# Antibody changes against a bacterial cupin type-2 domain-containing protein

Target sequence: MKVLTLADFQQFSSEKMKKNNLFQTPRFFCDIYCFEPGQEQKGHIHGEQDKVYIVLEGEGTFQVGSEKQVLRPGQGTMAPAGDEHGVKNHTQQRLKVLVFVAPNQA

Starting antibody Fv, numbered sequentially along each chain: VH: EVHLLESGGNLVQPGGSLRLSCAASGFEFSRHAMSWVRQAPGKGLEWVSGVSRSGKYIDYADAVKGRFTITRDNSKNTLYLQMNSLRAEDTAIYYCAKIRIRDNIIAIDSWGQGTLVTVSS VL: DIQMTQSPSSLSASVGDRVTITCQASQDNGYEVAWYQQKPGKAPELRIYDDDKLHTGVPSRFSGSGSGTDFTFTISSLQPEDIATYYCQQNSGRRLTFGPGTKVDIK

Structure prediction before any mutation:
Amino acid sequence: MKVLTLADFQQFSSEKMKKNNLFQTPRFFCDIYCFEPGQEQKGHIHGEQDKVYIVLEGEGTFQVGSEKQVLRPGQGTMAPAGDEHGVKNHTQQRLKVLVFVAPNQA
Amino acid sequence: EVHLLESGGNLVQPGGSLRLSCAASGFEFSRHAMSWVRQAPGKGLEWVSGVSRSGKYIDYADAVKGRFTITRDNSKNTLYLQMNSLRAEDTAIYYCAKIRIRDNIIAIDSWGQGTLVTVSS
Amino acid sequence: DIQMTQSPSSLSASVGDRVTITCQASQDNGYEVAWYQQKPGKAPELRIYDDDKLHTGVPSRFSGSGSGTDFTFTISSLQPEDIATYYCQQNSGRRLTFGPGTKVDIK
Repeated sequence: MKVLTLADFQQFSSEKMKKNNLFQTPRFFCDIYCFEPGQEQKGHIHGEQDKVYIVLEGEGTFQVGSEKQVLRPGQGTMAPAGDEHGVKNHTQQRLKVLVFVAPNQA
Repeated sequence: EVHLLESGGNLVQPGGSLRLSCAASGFEFSRHAMSWVRQAPGKGLEWVSGVSRSGKYIDYADAVKGRFTITRDNSKNTLYLQMNSLRAEDTAIYYCAKIRIRDNIIAIDSWGQGTLVTVSS
Repeated sequence: DIQMTQSPSSLSASVGDRVTITCQASQDNGYEVAWYQQKPGKAPELRIYDDDKLHTGVPSRFSGSGSGTDFTFTISSLQPEDIATYYCQQNSGRRLTFGPGTKVDIK
């Protein structure tokens, strides 16, 4: 049984948002995304993957398709395959987001 | 061990056709997007075409659109490139490329040895 | 489509020198950069992905950095086996774009 502590996977970078891998198999991956204030992952599309976002700390602006909403800790959303999606830390506090993507292509 | 073996490169006249094949082994082919990348003699790398793991999503470089067709057969672990209406500028080594997509990150984590296509009158 | 440039187009350096190659995208599309090494007469090989992550088995003397439109590939101590042409690569959606390449030689 692989056990990890989330606090060990929460690295930030001053240059850009950071993706900290927790688990990865051929069928999925799971990361924590860490955003300093103003950092973002610009809108992009996955043709054959669904992507789940769950906010762990802070708050951010999430895009799924043509919709944008602010999400806070304990809230989440999903970008289905084919929908454009992105995240911006619009705040002056750090943002941490649990991310799950399935299926994996690795 | 990942292995990609291209075949089908040949000398052909302008306007002719060729079909390239790439035999894949050492990984679960049906779970990976694939691409063709070419390199003209003494020149840099040029992406040609890509196909998603299911075959549903296909893209072509503008230079080959309408002339080249990428396909895959997941039951045979084989990638294909049908090249029609060949031109002198299509002369290149053609590489089979295994795509690694993780989130918005796309890289080529394995390359074949390449197969030479020469288009000459 | 994204256009990629690389600088310099070629360089010569001594064994042990620090070598730096830069790559510039025509716009910031939010996608990451990968770096490939192609030795003479061989297929390219992945060295760096996601701007700064080493591919499995790549020596630690290789590194990458950068964000936005400006990306850097560094060999901290050039070795004879590092003679190659180096390419950066970015994607726009599912379409890939390579830089023109930087040829690295030993003095």

All structures, and all judgments of whether a change helps, hurts or preserves binding, are computed rather than measured.

## CDR-L1

VL E32 only grazes target K16, so what does E32→Y do?

The variant is predicted to bind more tightly and becomes the baseline. The tyrosine rests against K16, which also gains a salt bridge from VL D50. The ring probably supports the lysine's hydrocarbon stem while leaving its charged tip free to pair.

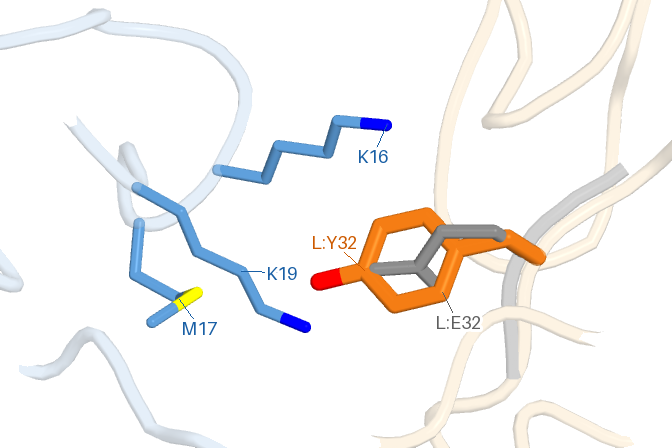
VL E32→Y near target K16, M17 and K19, with the old side chain gray, the new one orange and target residues blue. These views use one predicted model apiece and draw its polar contacts as dashes; the text goes by what most predictions agree on, which may be fewer bonds.

Next door, VL Y31 lies against target H44. How does Y31→D fare?

It scores below the baseline. The backbone of the aspartate hydrogen-bonds to target K16, and VL S67 meets target E15, but the H44 contact and the VL D50 salt bridge disappear. A short acid seems a poor substitute for the ring's broad surface.

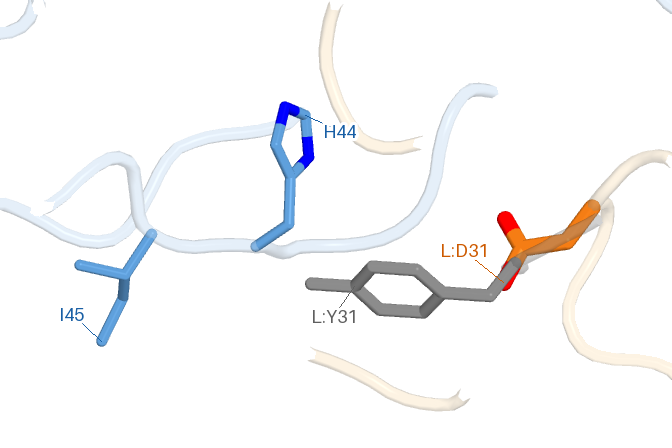
VL Y31→D near target H44 and I45.

## The VH arginines

In CDR-H3, VH R102 hydrogen-bonds to target Q24, leans on F29 and forms a salt bridge with D31. What follows from R102→Y?

The prediction is about level, so the baseline stays. Tyrosine keeps the contact with target F29 and hydrogen-bonds to target D31, suggesting that a positive charge is dispensable here. Elsewhere, VH D103 gains contact with F29, while VH S52 and R53 lose bonds to target E48 and VL Y31 leaves target H44.

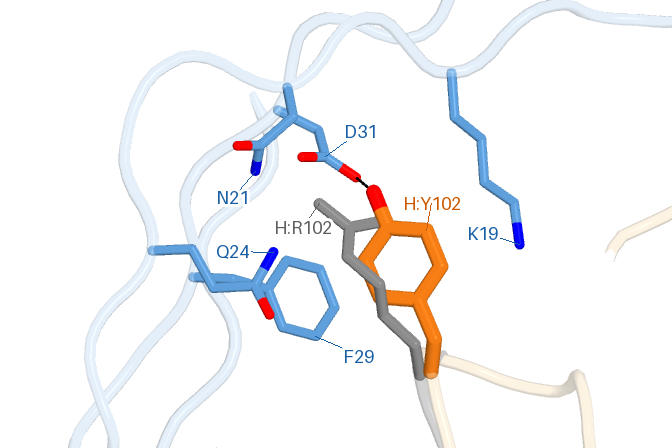
VH R102→Y near target K19, N21, Q24, F29 and D31.

VH R53, in CDR-H2, forms a salt bridge with target E48 and hydrogen-bonds to the target backbone at E48 and N104. What happens when VH R53→S/VH R102→M/VL Y32→L replaces it, the arginine beside target D31 and the tyrosine on target K16?

The variant is far less likely to bind, by the model, and has no reliable placement on the target. Losing both arginines' charge pairs along with the ring may be too much, though no single change can be blamed.

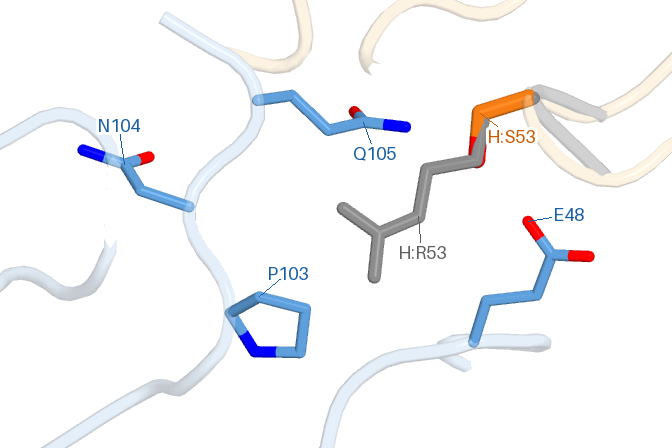
VH R53→S, laid onto the earlier design's pose, near target E48, P103, N104 and Q105.

In CDR-H1, VH R31 just brushes target P26, N104 and Q105. Does R31→K matter?

The predicted effect is negative. Lysine grazes only Q105. Farther off, VL S67 meets target E15, while VL Y31 loses target H44 and VL D50 loses target K16. The faint local contacts do not explain this well, although keeping the charge is evidently not enough.

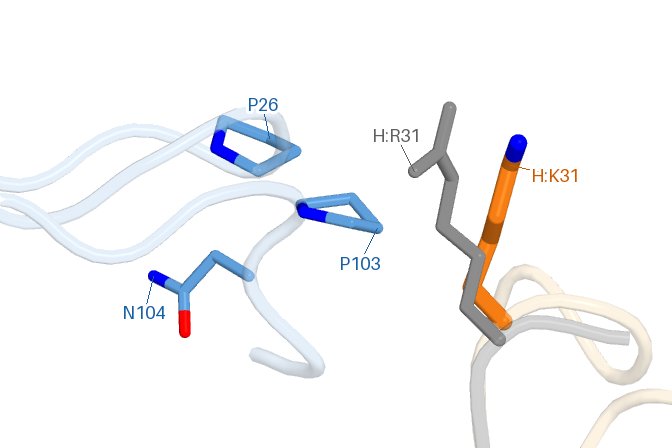
VH R31→K near target P26, P103 and N104.

## Side chains around the rim

What if VL Y31→H puts a different ring against target H44?

The design is predicted to bind much more weakly, and the model finds no convincing pose. Since aspartate also falls short here, tyrosine's size or hydroxyl may matter.

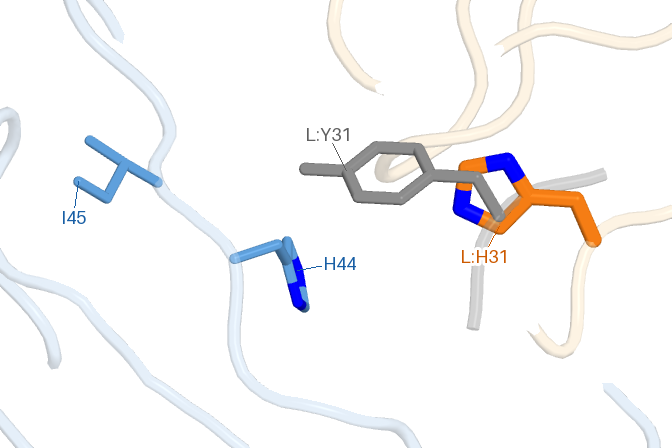
VL Y31→H near target H44 and I45.

VH Y57, in CDR-H2, covers target G47 and E48. How does the same swap, Y57→H, play out here?

It scores about even with the baseline and is not kept. Histidine covers the same residues, so this spot probably needs only a flat surface against the target's loop.

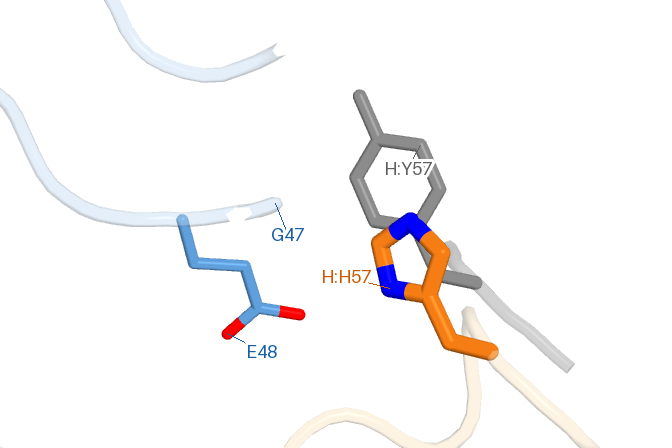
VH Y57→H near target G47 and E48.

VH H32 rests on target A106, VH R53 bonds to target E48 and N104, and VL Y31 sits on target H44. What is the effect of VH H32→D/VH R53→M/VL Y31→L?

The combination comes out behind in the prediction. The aspartate and methionine only skim the target, the leucine makes a backbone hydrogen bond to target K16, and VL D50 loses its salt bridge. Methionine cannot reproduce arginine's polar bonds, but the changes cannot be weighed separately.

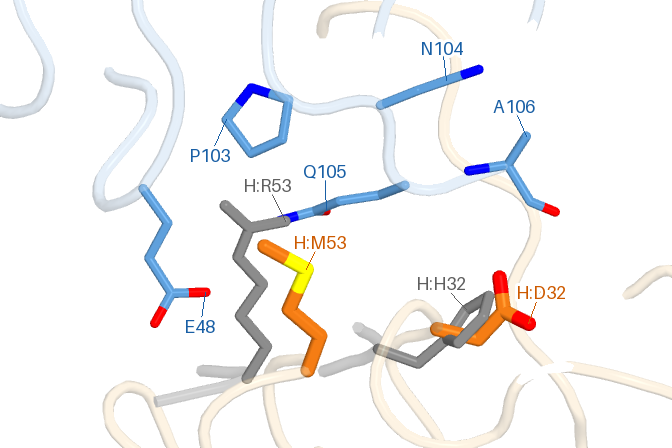
VH R53→M and VH H32→D near target E48, P103, N104, Q105 and A106.

VL G30, in CDR-L1, makes marginal contact with target K42. What does G30→W bring?

The variant scores far below the baseline, with no dependable pose. Tryptophan may not fit, or the loop may need a backbone shape that glycine allows.

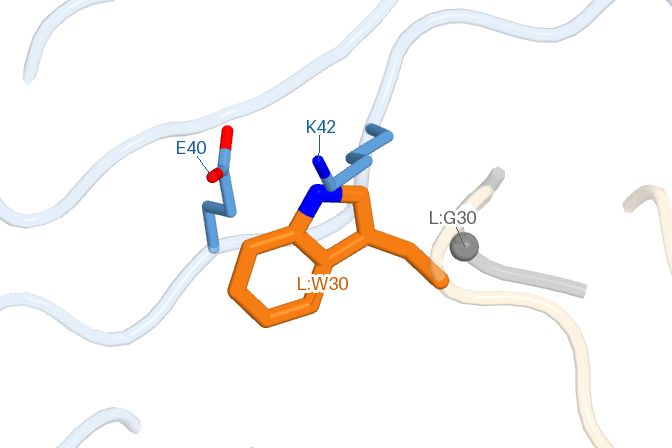
VL G30→W, laid onto the earlier design's pose, near target E40 and K42.

## CDR-H3 and its surroundings

VH D103 forms salt bridges with target K19 and K51 and hydrogen-bonds to target Y33, Q41, H44 and H46. How does D103→L compare?

It is much less likely to bind, by the model, which cannot place it with confidence. Leucine is similar in size but can neither balance the lysines nor accept hydrogen bonds, so it probably leaves this polar pocket unsatisfied.

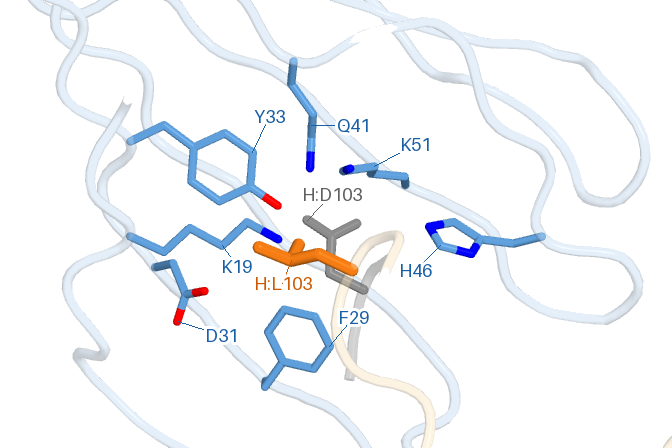
VH D103→L, laid onto the earlier design's pose, near target K19, F29, D31, Y33, Q41, H46 and K51.

VH A33, in CDR-H1, grazes target Q105, and VH R100 has no lasting contact. VH N104 hydrogen-bonds to target K19 and Q41 and lies against H44. What comes of VH A33→D/R100→A/N104→D?

The variant comes out ahead in the prediction and becomes the baseline. VH D104 forms a salt bridge with target K19 while holding Q41 and H44, and VH A100 settles against target A106. VH D33 hydrogen-bonds to target Q105, despite sitting near the like charge of E48. VH I101 adds a backbone bond to Q105, while VH R53 trades its bond to target N104 for packing on E48 and Q105. Better charge pairing and a closer fit along the target's C-terminus are plausible reasons, but the credit is shared.

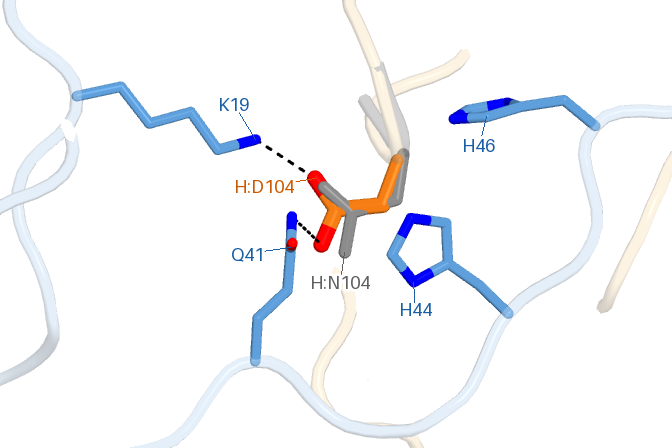
VH N104→D near target K19, Q41, H44 and H46.

VH S54 hydrogen-bonds to target E48, VH D104 pairs with target K19, and VL D28 holds target K42 by a salt bridge and a backbone bond. Where does VH S54→Y/VH D104→E/VL D28→L land?

It lands far behind in the prediction, without a credible pose. Tyrosine may crowd E48, glutamate may overreach, and leucine gives up a charge pair. Any of these could be responsible.

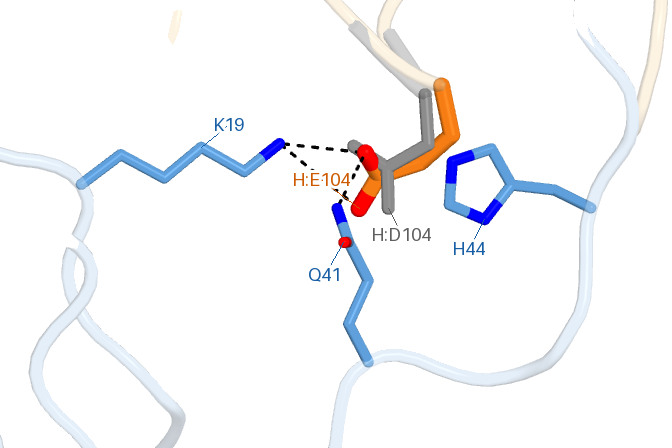
VH D104→E near target K19, Q41 and H44.

VH I106, in CDR-H3, has no steady hold on the target. What does I106→P do?

The predicted effect is strongly negative. Proline makes no steady contact either, but contacts rearrange elsewhere, with VH R53 losing its backbone-mediated bonds to target E48. Proline's rigid backbone may distort CDR-H3 and shift the neighboring loops.

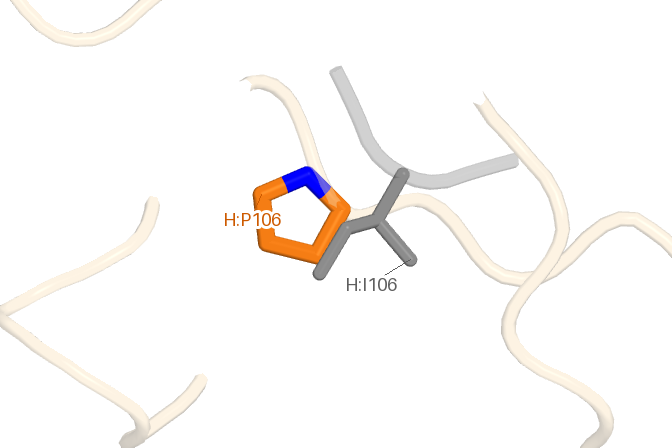
VH I106→P, with no target residue close enough to draw.

## Loop positions set back from the target

VL S92, in CDR-L3, also lacks a regular target partner. How does S92→Y turn out?

The design is predicted to bind more weakly. Tyrosine finds no partner either, and the contacts offer no explanation.

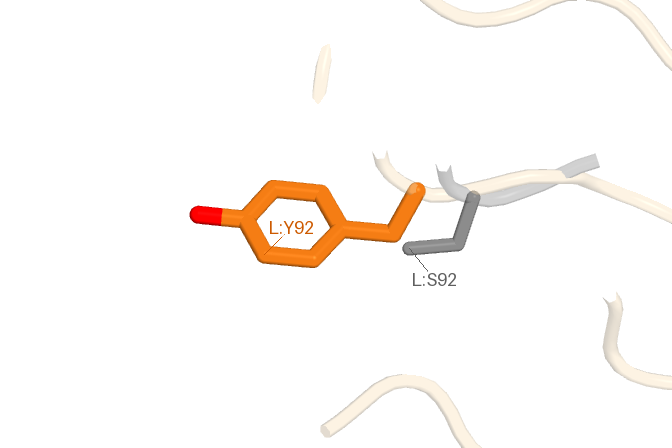
VL S92→Y, with no target residue close enough to draw.

In CDR-H2, VH G55 likewise makes no consistent contact. What about G55→S?

It scores above the baseline and is carried forward. Serine stays clear of the target, but the backbone of VH R31 gains a hydrogen bond to target Q105. The benefit is presumably indirect, perhaps through a steadier loop.

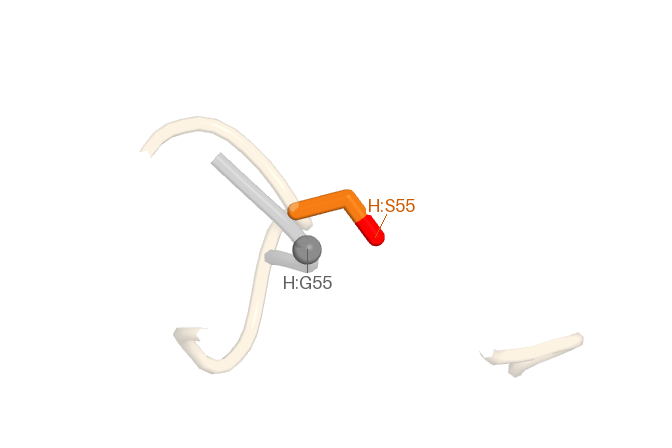
VH G55→S, with no target residue close enough to draw.

VH R31 now rests on target P26, hydrogen-bonds to the backbone of target N104, and bonds through its own backbone to target Q105. What does R31→L change?

The variant is less likely to bind, by the model. Leucine keeps the P26 and Q105 contacts but loses the N104 bond, and VH R53 shifts from target Q105 to P103. With lysine also falling short, arginine's reach and hydrogen-bonding head appear to matter.

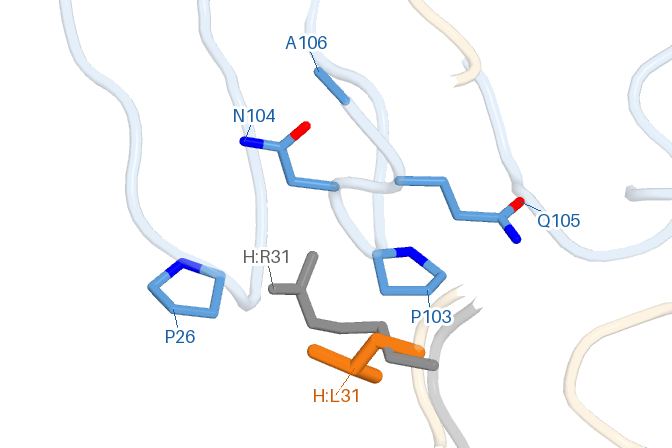
VH R31→L near target P26, P103, N104, Q105 and A106.

## What the target wants

The best design carries VL E32→Y and VH A33→D/G55→S/R100→A/N104→D. It is predicted to bind far more tightly than the start, with moderate confidence in the modelled interface.

Its sequence: VH: EVHLLESGGNLVQPGGSLRLSCAASGFEFSRHDMSWVRQAPGKGLEWVSGVSRSSKYIDYADAVKGRFTITRDNSKNTLYLQMNSLRAEDTAIYYCAKIAIRDDIIAIDSWGQGTLVTVSS VL: DIQMTQSPSSLSASVGDRVTITCQASQDNGYYVAWYQQKPGKAPELRIYDDDKLHTGVPSRFSGSGSGTDFTFTISSLQPEDIATYYCQQNSGRRLTFGPGTKVDIK

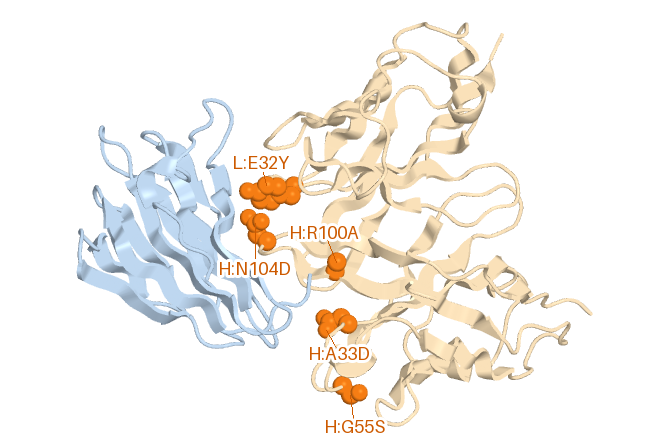
The final complex, with the target pale blue, the binder pale orange and side chains that differ from the start as orange spheres.

The predictions favor short acids at VH 103 and 104, facing the polar pocket around target K19, Y33, Q41, H44, H46 and K51. Target E48 is held by VH R53 and the small hydroxyls of VH S52 and S54, with tyrosine or histidine at VH 57 lying over it. Along target N104 to A106, the favored design uses VH R31, H32, D33, A100 and I101, with serine at VH 55 apparently helping from a distance. VH 102 accepts arginine or tyrosine.

On VL, the predictions favor tyrosine at 32 against target K16, and tyrosine at 31, which ends up along target E40, Q41 and K42. The acids VL D28 and D51 pair with target K42 and K16, respectively.

They disfavor a hydrophobic residue in the polar pocket, bulk at VL 30 or 92, proline at VH 106, and every replacement tried for VH R31 or VL Y31, even the chemically similar ones.